# A Two-Helix Minibinder on the PadR-like Domain: Reading an Interface Step by Step

The target is the PadR N-terminal domain-containing protein from unclassified Theionarchaea, a putative transcription regulator.

Target sequence: MDKISERMLITIYGLGIKEEKRPSVDRIPPHCSSSGLKAIFSDIPKTTFYRKLNKLEKDKYILIKKKKRLSRYYEIINGQKIVIPSKYSQSREVKLTEKGKEIVSGLLISEFLTNIDVYFGKKRKRILFIDAVEYIRTHYQVEIHTALFHLWHHIWKRNLPIDLRDLGERITKER

Starting binder sequence: MSELYKKVEELFEKFLEFLYLITYFIDNPEINPEEYEEFEKLFKEIEELFDELMELKKKKKKKK

Folding the sequences together gives this model.
């Protein structure tokens, strides 16, 4: 399974958890739909995205169901948030199968307990992901969720070595 | 072993909730106090899970 497909499964998992715990009742039109997923993966060409999505369904990692949804979004008008309802639209809701959940469980363990390449200035080291998080937390006194976010976001989007000192300094400047 | 993996899964689930809430907050900057409290509760849960994960890692390293 390629990296894009793995990211798609992890994203579907996360959106499914949010829908289950915090249903989109009044504020967020968050649903795990094919169009919502495409928006998250906007850097991927439409044809490539849907080809991978359909392959995940064919291989039984996901289930796609038609669902009617009231489309909503928010606009700021004169400093006020106005909910602008649109008409009902057909939505293709995407959910993980049991097979898909098993793959994501393995990916979670792999992502958090794997080694990553990092830099400390010019010195390159290979350390455990969670040790990199602890380094940022302790050396720059950054909260865990912030350290996790910046490291995960950088690695997830780029898959490149990261300079931990440079990252830690940037995080502290933004405070 | 399964204890470590279970803790990783718990941490990741909470982290994904956080990522989703950040996306919501960027799109809806005027968030009410109950939603703010939900953020702070989530931050605390992530910290606790991470600390527990690191303790489990230390115990496993010592036994080896």
């Amino acid at each position: 399974m390629d990296k894009i497909s793995e990211r798609m499964l992890i994203t579907i998992y996360g959106l499914g958890i949010k829908e289950e715990k915090r249903p989109s009742v009044d504020r967020i039109p968050p649903h795990c739909s094919s169009s919502g997923l495409k928006a998250i993966f906007s850097d991927i060409p439409k044809t490539t995205f849907y080809r991978k999505l359909n392959k995940l369904e064919k291989d039984k990692y996901i289930l796609i169901k038609k669902k009617k949804r009231l489309s909503r979004y928010y606009e700021i008008i004169n400093g006020q948030k106005i909910v602008i309802p649109s008409k009902y639209s057909q939505s293709r809701e995407v959910k993980l199968t049991e097979k898909g959940k098993e793959i994501v469980s393995g990916l979670l363990i792999s992502e958090f307990l794997t080694n990553i390449d990092v830099y400390f200035g010019k010195k390159r080291k290979r350390i455990l992901f969670i040790d990199a998080v602890e380094y940022i937390r302790t050396h720059y006194q950054v909260e865990i969720h912030t350290a996790l976010f910046h490291l995960w976001h950088h690695i997830w989007k780029r898959n490149l070595p990261i300079d931990l000192r440079d990252l830690g300094e940037r995080i502290t400047k933004e405070r | 072993m399964s204890e470590l993996y279970k803790k990783v899964e718990e941490l990741f689930e909470k982290f994904l909730e956080f990522l989703y809430l950040i996306t919501y907050f960027i799109d809806n900057p005027e968030i009410n106090p109950e939603e703010y409290e939900e953020f702070e509760k989530l931050f605390k849960e992530i910290e606790e899970l991470f600390d527990e994960l690191m303790e489990l890692k230390k115990k496993k390293k010592k036994k080896k």

## The site and the two helices

The binder is a 64-residue minibinder: helix 1, a short loop, then helix 2. Both helices lie against the target. All structures and outcomes here are computed; no experiment has checked them, so each effect is a model's prediction.

The target offers three kinds of surface. One is greasy and aromatic: I109, F112 and L113 on one helix, and L148, F149 and W152 on another. A second, around Y13, L15 and K18, mixes greasy and positively charged groups. The third, which faces helix 2, combines I130 and V133 with the charged residues D131, E134 and R137, and has H145 close by.

In the starting model, helix 1 of the binder supplies L4, Y5, V8, L11, F12, F15, F18 and L19 to the greasy surfaces, while Y20 and Y24 reach toward the K18 side. Helix 2 places F43 and I46 against H145, and F50 among I130, V133, E134 and I144. Its charged residues E47 and D51 pair with R137, and K57 pairs with D131.

Each step below changes one or two binder residues and is compared with the parent sequence, meaning the best design up to that point.

## Helix 1, from Y20 to the greasy end at L4

What happens when a larger aromatic ring replaces a tyrosine late in helix 1, together with a small change in the loop: Y20W/N32S? The pair is predicted to be tolerated, with binding about level, and the parent sequence stays as it is. Y20 touches the target's L15, K18 and I28; W20 keeps L15 but trades the other two for P23 and P29. Position 32 has no steady contact with the target before or after. One aromatic side chain appears able to stand in for another here, since both offer a broad, greasy face.

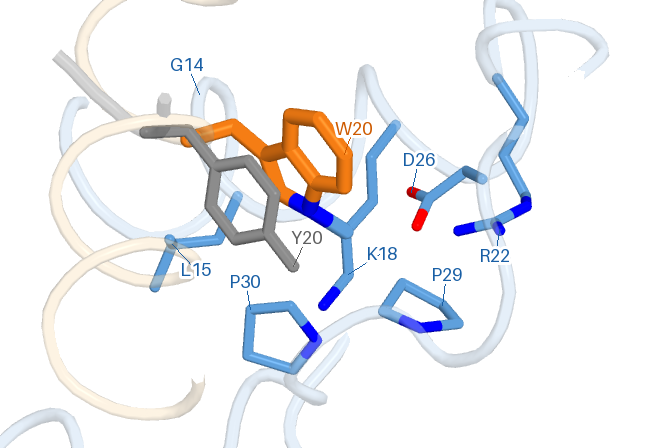
Close-up of Y20W, with target residues including L15, K18 and P29. The close-ups each come from a single predicted structure, whose polar contacts are dashed; the description keeps to bonds found in a majority of the models.

Near the start of helix 1, how does the interface respond to L4F? It is predicted to bind about as well as before, so the parent sequence is kept. L4 rests against the target's L113, and F4 does the same. Both side chains are greasy, which probably explains why the exchange makes so little difference.

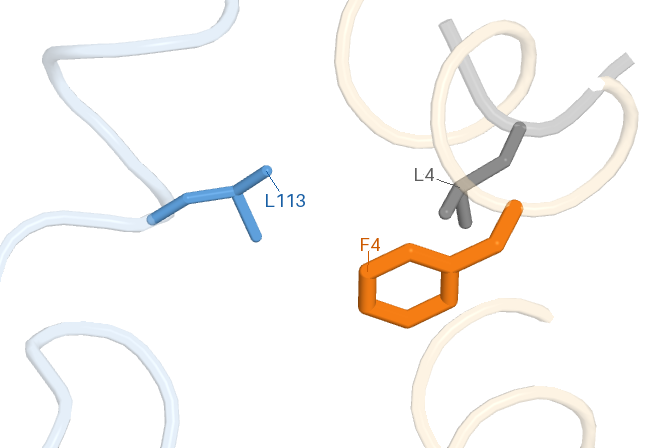
Close-up of L4F beside the target's L113.

F15 sits in the middle of helix 1, and E38 lies on helix 2. What does F15L/E38Y do? The double replacement is a poorer predicted binder, and it is not carried forward. In the parent sequence, F15 lies against the target's L148, F149 and W152, while E38 has no steady contact. The model does not settle on a reliable placement for the changed binder, so there are no new contacts to explain the loss. Losing an aromatic ring from an aromatic patch may contribute, but the two replacements are not separated.

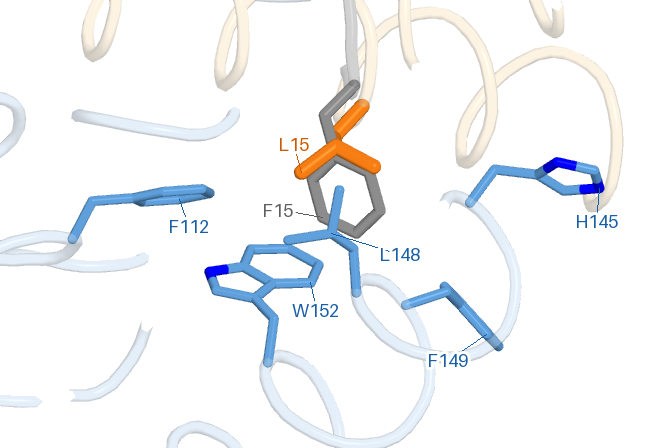
Close-up of F15L, with the target's F112, H145, L148, F149 and W152.

Back at position 4, what if the leucine becomes a longer, more flexible side chain, L4M? Predicted binding is again about the same, and the parent sequence does not change. The contact with the target's L113 thins to a slight touch, and on helix 2 K57 no longer rests on I130. The greasy contact at this end of the helix seems to add little, as it can weaken without a visible cost.

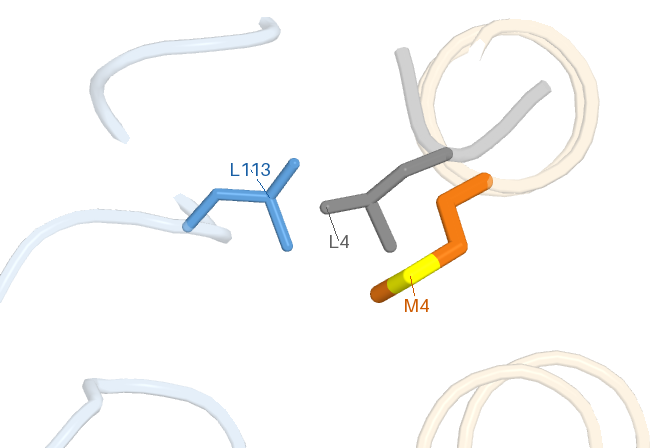
Close-up of L4M beside the target's L113.

One turn further along helix 1, can a negative side chain give way to a positive one, E9R? This is predicted to be tolerated, with no clear gain or loss, and the parent sequence stands. E9 makes only marginal contact with the target's S105 and L108, whereas R9 lies firmly against L108. Elsewhere, the binder's L21 now meets K18 and its N28 meets R27. The long carbon chain of arginine can plausibly cover a greasy neighbor, but the added contacts bring no predicted advantage.

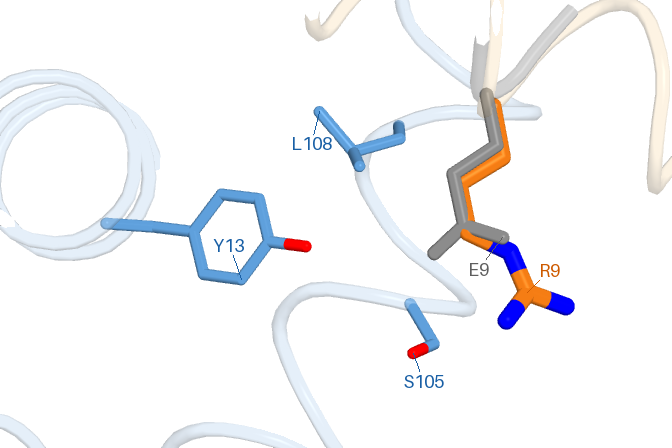
Close-up of E9R, with the target's Y13, S105 and L108.

## Helix 2, over H145 and I130

Moving to helix 2, what do two bulkier side chains do in F43W/L53F? Together they are predicted to diminish binding, so the parent sequence is retained. F43 normally sits against the target's H145, and L53 against I130. With both replaced, the model gives no dependable arrangement, and the contacts cannot show what goes wrong. Both new side chains are larger, so crowding is a possible cause, though which of the two matters more remains open.

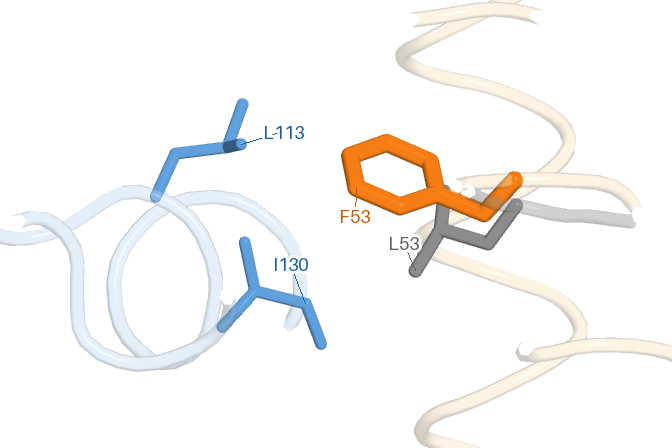
Close-up of L53F, with the target's L113 and I130.

## Helix 1, along F149, I109 and F112

I22 lies toward the end of helix 1. What is the effect of giving this position a charge, I22K? The replacement is predicted to be advantageous, by a plain margin, and K22 enters the parent sequence. I22 touches the target's F149, and K22 still does. On helix 2, K57 loses its contacts with L128 and I130, so the improvement does not come from a larger set of contacts. Lysine may suit the position because its carbon chain can lie on a greasy ring while its charged end stays in water.

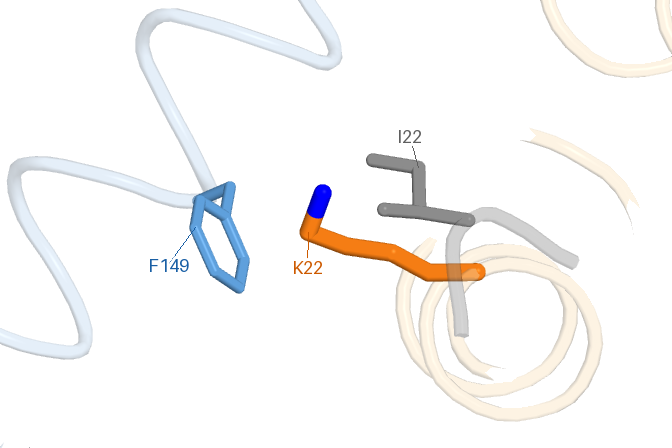
Close-up of I22K beside the target's F149.

Two aromatic residues face the target from the first half of helix 1. What follows from Y5E/F12A? The pair is predicted to boost binding by a large margin, and both replacements join the parent sequence. Y5 touches the target's I109 and L113; E5 keeps only I109. F12 touches I10, L108 and F112; A12 keeps L108 and F112. Around them, E9 gains I109, and L16 gains I10 and L108, while L19 loses W152 and F50 loses I130. The small alanine may leave room for its neighbors to settle closer, but the gain belongs to the pair, because neither replacement is tested alone.

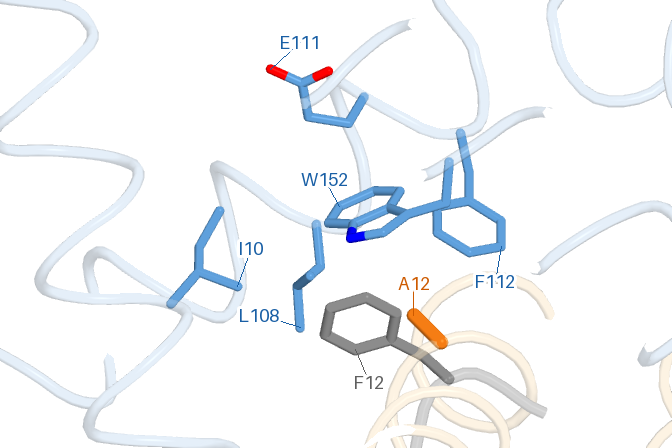
Close-up of F12A, with the target's I10, L108, E111, F112 and W152.

With that change in place, how do positions 4 and 9 respond to L4V/E9M? The outcome is about even with the parent sequence, which stays unchanged. L4 now only grazes the target's L113, and V4 sits more firmly against it. E9 has a hydrogen bond to S105 and a contact with I109; M9 gives up the hydrogen bond but lies against S105, L108 and I109. F50 also regains I130. A lost polar contact and some added greasy ones may roughly offset each other.

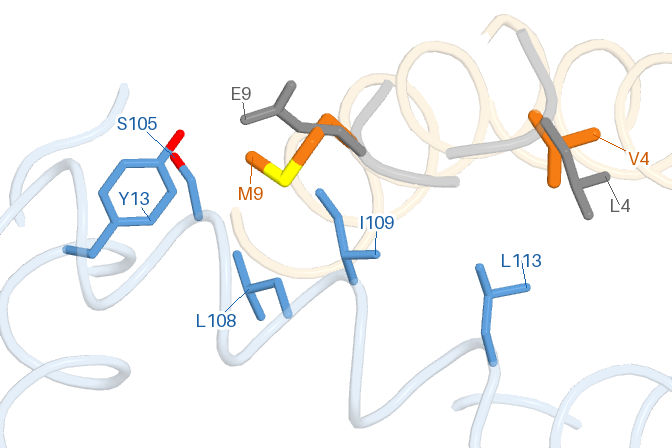
Close-up of E9M and L4V, with the target's Y13, S105, L108, I109 and L113.

## The loop end and the middle of helix 2

D27 closes helix 1. Does a slightly longer acid, D27E, alter anything? Predicted binding is essentially unchanged, and D27 remains in the parent sequence. Neither side chain has a steady contact with the target, and the negative charge is the same. A neutral result fits both facts.

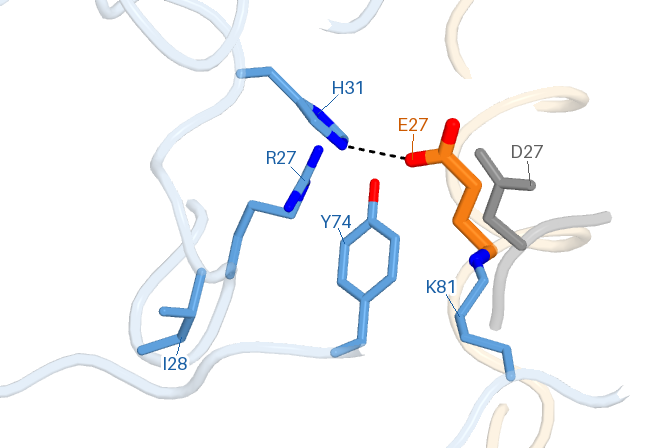
Close-up of D27E, with nearby target residues R27, I28, H31, Y74 and K81.

On helix 2, what does trimming a single carbon do in I46V? This small replacement is a poorer predicted binder, and the parent sequence keeps I46. Isoleucine touches the target's I144 and H145, while valine reaches only H145. Because I46V is made alone, the loss belongs to this position. The shorter side chain probably fills the greasy space less well.

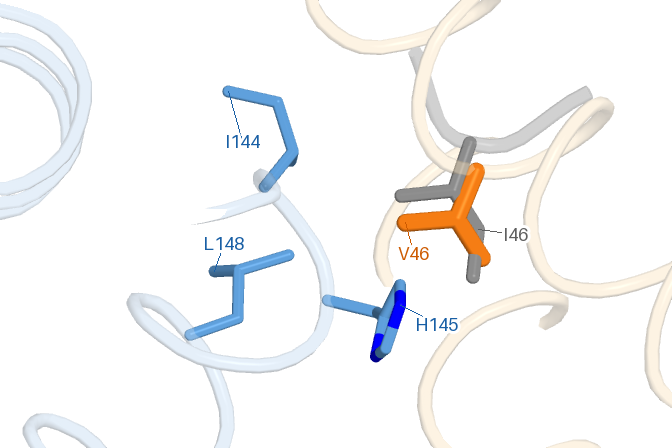
Close-up of I46V, with the target's I144, H145 and L148.

The loop carries an acid at position 30. What if its charge is reversed, E30R? The change is predicted to be tolerated, leaving binding about level, and the parent sequence is kept. E30 forms a salt bridge with the target's K81; R30 has no steady contact at all. That salt bridge seems to contribute little, perhaps because charges at an exposed edge are well served by water.

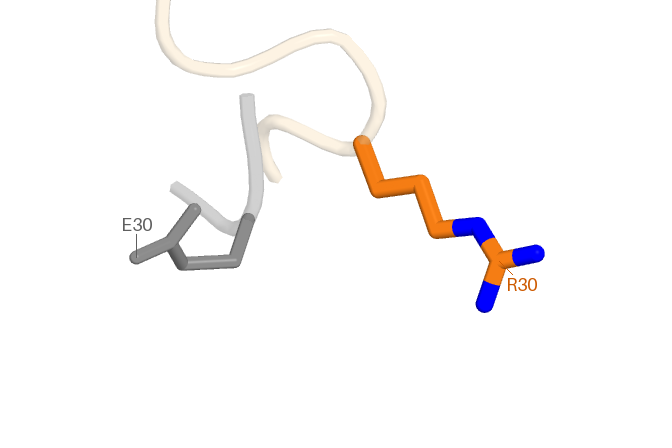
Close-up of E30R, with the old binder laid onto the new pose.

Two neighboring greasy positions on helix 2 change together in I46F/F50H. How does the interface fare? The pair is predicted to be severely damaging, and the parent sequence is unchanged. Yet the contacts look plentiful. F46 keeps the target's I144 and H145 and adds L148, while H50 keeps V133 and I144 and gains a hydrogen bond to E134. E47 and K57 also pick up greasy contacts, with I144 and I130. The one listed loss lies on helix 1, where Y20 gives up its contact and hydrogen bond with T11. This tally does not explain so large a drop. Putting a more polar ring in a largely greasy place is one possible reason, but the two effects cannot be divided.

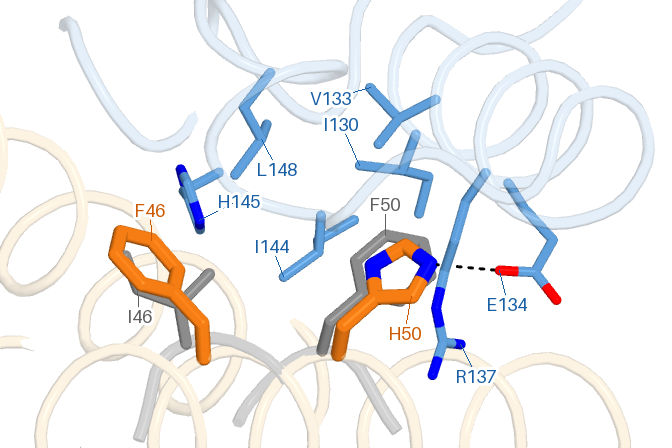
Close-up of F50H and I46F, with target residues including V133, E134, I144 and H145.

Position 50 changes again, this time alongside the loop acid: what does E30D/F50P do? Predicted binding falls sharply, and neither replacement is kept. In the parent sequence, F50 touches the target's V133, E134 and I144, and E30 pairs with K81. No trustworthy placement emerges for the altered binder, so its contacts cannot be compared. Proline disrupts helices, and position 50 lies within one, which makes F50P the likelier source of the damage. The pairing itself does not prove it.

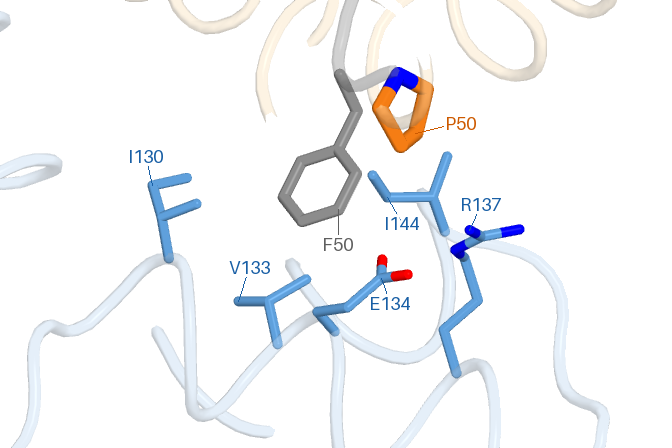
Close-up of F50P, with the target's I130, V133, E134, R137 and I144.

Now the shorter side chain at position 46 returns with a charge reversal on helix 1: how does E9K/I46V perform? It is a poorer predicted binder, and the parent sequence stands. K9 still touches the target's S105 and I109 but lacks the hydrogen bond E9 makes to S105. V46 again loses I144. Nearby, E47 drops its salt bridge with R137 and touches I144, and K57 exchanges L128 for I130. Since I46V is already harmful by itself, it may account for much of the result; what E9K adds is unclear.

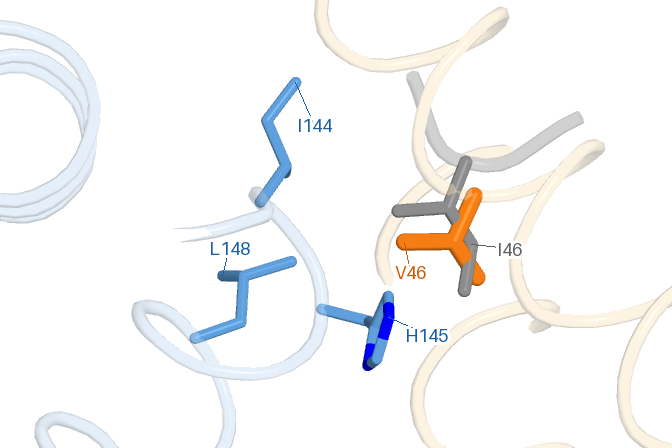
Close-up of I46V in this pairing, with the target's I144, H145 and L148.

## Helix 1, between Y13 and H145

Two larger rings enter helix 1 in A12H/F18W. What do they bring? Binding is predicted to stay about the same, and the parent sequence keeps A12 and F18. H12 touches the target's L108, E111 and F112 and makes a hydrogen bond to the backbone of L108. W18 holds H145 and adds F149. E9 gains S105 and L108, and E13 gains L108, but L16 loses L108 and K22 loses F149. Larger side chains may simply displace their neighbors, so that new contacts replace old ones.

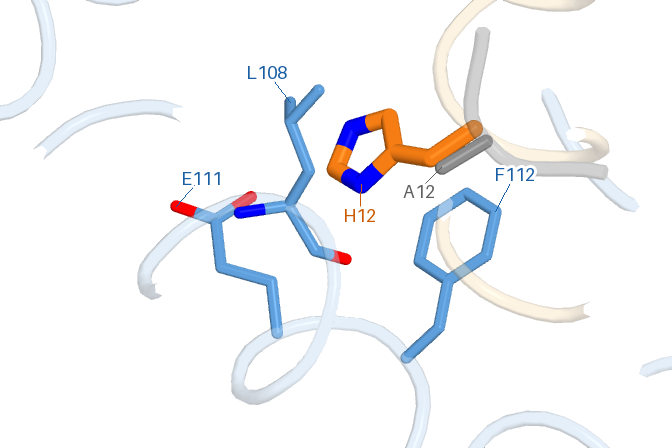
Close-up of A12H, with the target's L108, E111 and F112.

What if position 13 reverses its charge while position 18 gains a hydroxyl group, E13K/F18Y? The pair is predicted to be advantageous, a plain improvement, and both replacements enter the parent sequence. E13 touches the target's Y13 and has a hydrogen bond to it; K13 keeps the touch, and its hydrogen bond is now to S105. Y18 rests against H145 just as F18 does. Further along, L21 meets K21, T23 forms a hydrogen bond to K18, and D27 forms a salt bridge with K18, while Y20 loses its hydrogen bond to T11. The added polar contacts may help, but the credit cannot be split between the two replacements.

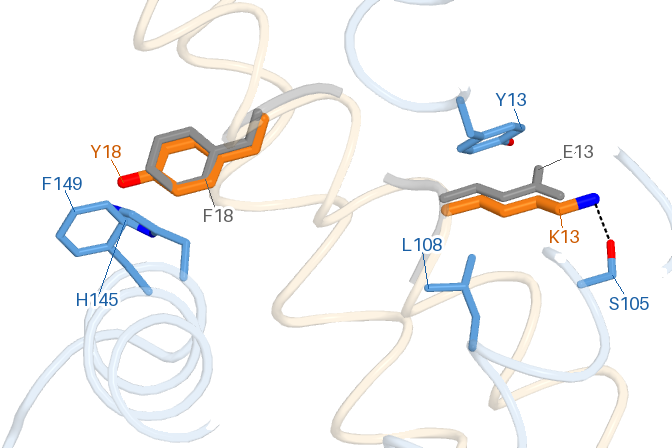
Close-up of E13K and F18Y, with the target's Y13, S105, L108, H145 and F149.

Y20W appears once more, now with a shortened acid on helix 2: what does Y20W/E47D do? The combination is predicted to diminish binding, and the parent sequence remains as it is. W20 keeps the target's L15 and exchanges G14 for K18. D47 loses the salt bridge E47 makes with R137; instead it touches I144 and forms hydrogen bonds to the side chain and backbone of H145. I46 also loses I144. The shorter acid probably reaches R137 less easily. Y20W is tolerated earlier in another pairing, which points toward E47D, but the rest of the sequence has changed since then and the evidence is indirect.

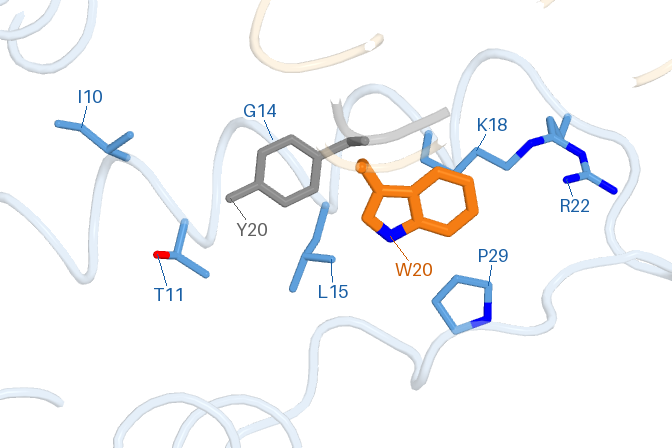
Close-up of Y20W in this pairing, with target residues including L15, K18 and P29.

## The complete interface and what the target wants

The best design overall carries Y5E, F12A, E13K, F18Y and I22K, and is predicted to bind far better than the starting sequence.

Final binder sequence: MSELEKKVEELAKKFLEYLYLKTYFIDNPEINPEEYEEFEKLFKEIEELFDELMELKKKKKKKK

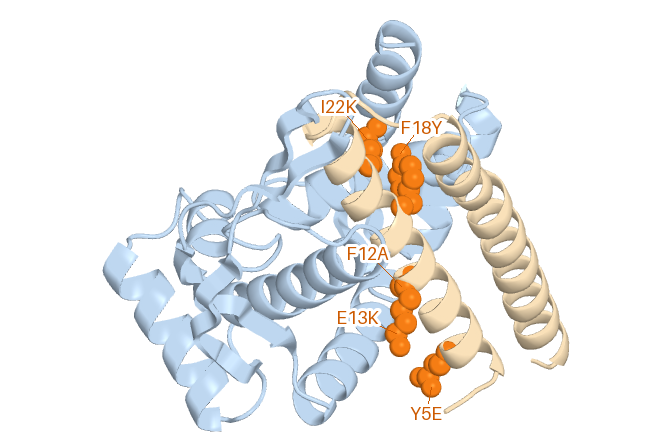
The whole final complex, with the target in pale blue, the binder in pale orange, and the side chains that differ from the start as orange spheres.

For helix 1, the predictions favor a greasy core that is not aromatic everywhere. V8, L11 and F15 cover I109, F112, L113, L148, F149 and W152 on the target. F15 looks worth keeping, although its only replacement is tested together with another. Around this core, smaller or more polar side chains do well: E5 and A12 as a pair, K13 and Y18 as a pair, and K22 by itself. Position 4 accepts several greasy side chains with little predicted effect, and position 9 tolerates more than one chemistry.

For helix 2, the predictions favor I46 against I144 and H145, where even the loss of one carbon is costly. They also favor a large greasy ring at F50, beside V133, E134 and I144; both pairs that remove it fare very badly. F43 and L53 are best left at their present size, with the caution that their enlargement is tested only as a pair.

Charge appears most useful where it meets its opposite. In the final model, E47 and D51 pair with R137, K57 with D131, E17 with K21, and D27 with K18. Shortening E47 looks unwise, though that evidence comes from a pair. The loop acid at position 30, by contrast, seems dispensable.

What the predictions advise against is a proline inside helix 2, a trimmed side chain at position 46, and the assumption that more contacts mean better binding. Several replacements here add contacts without any predicted gain, and one of the clearest improvements, I22K, comes with fewer.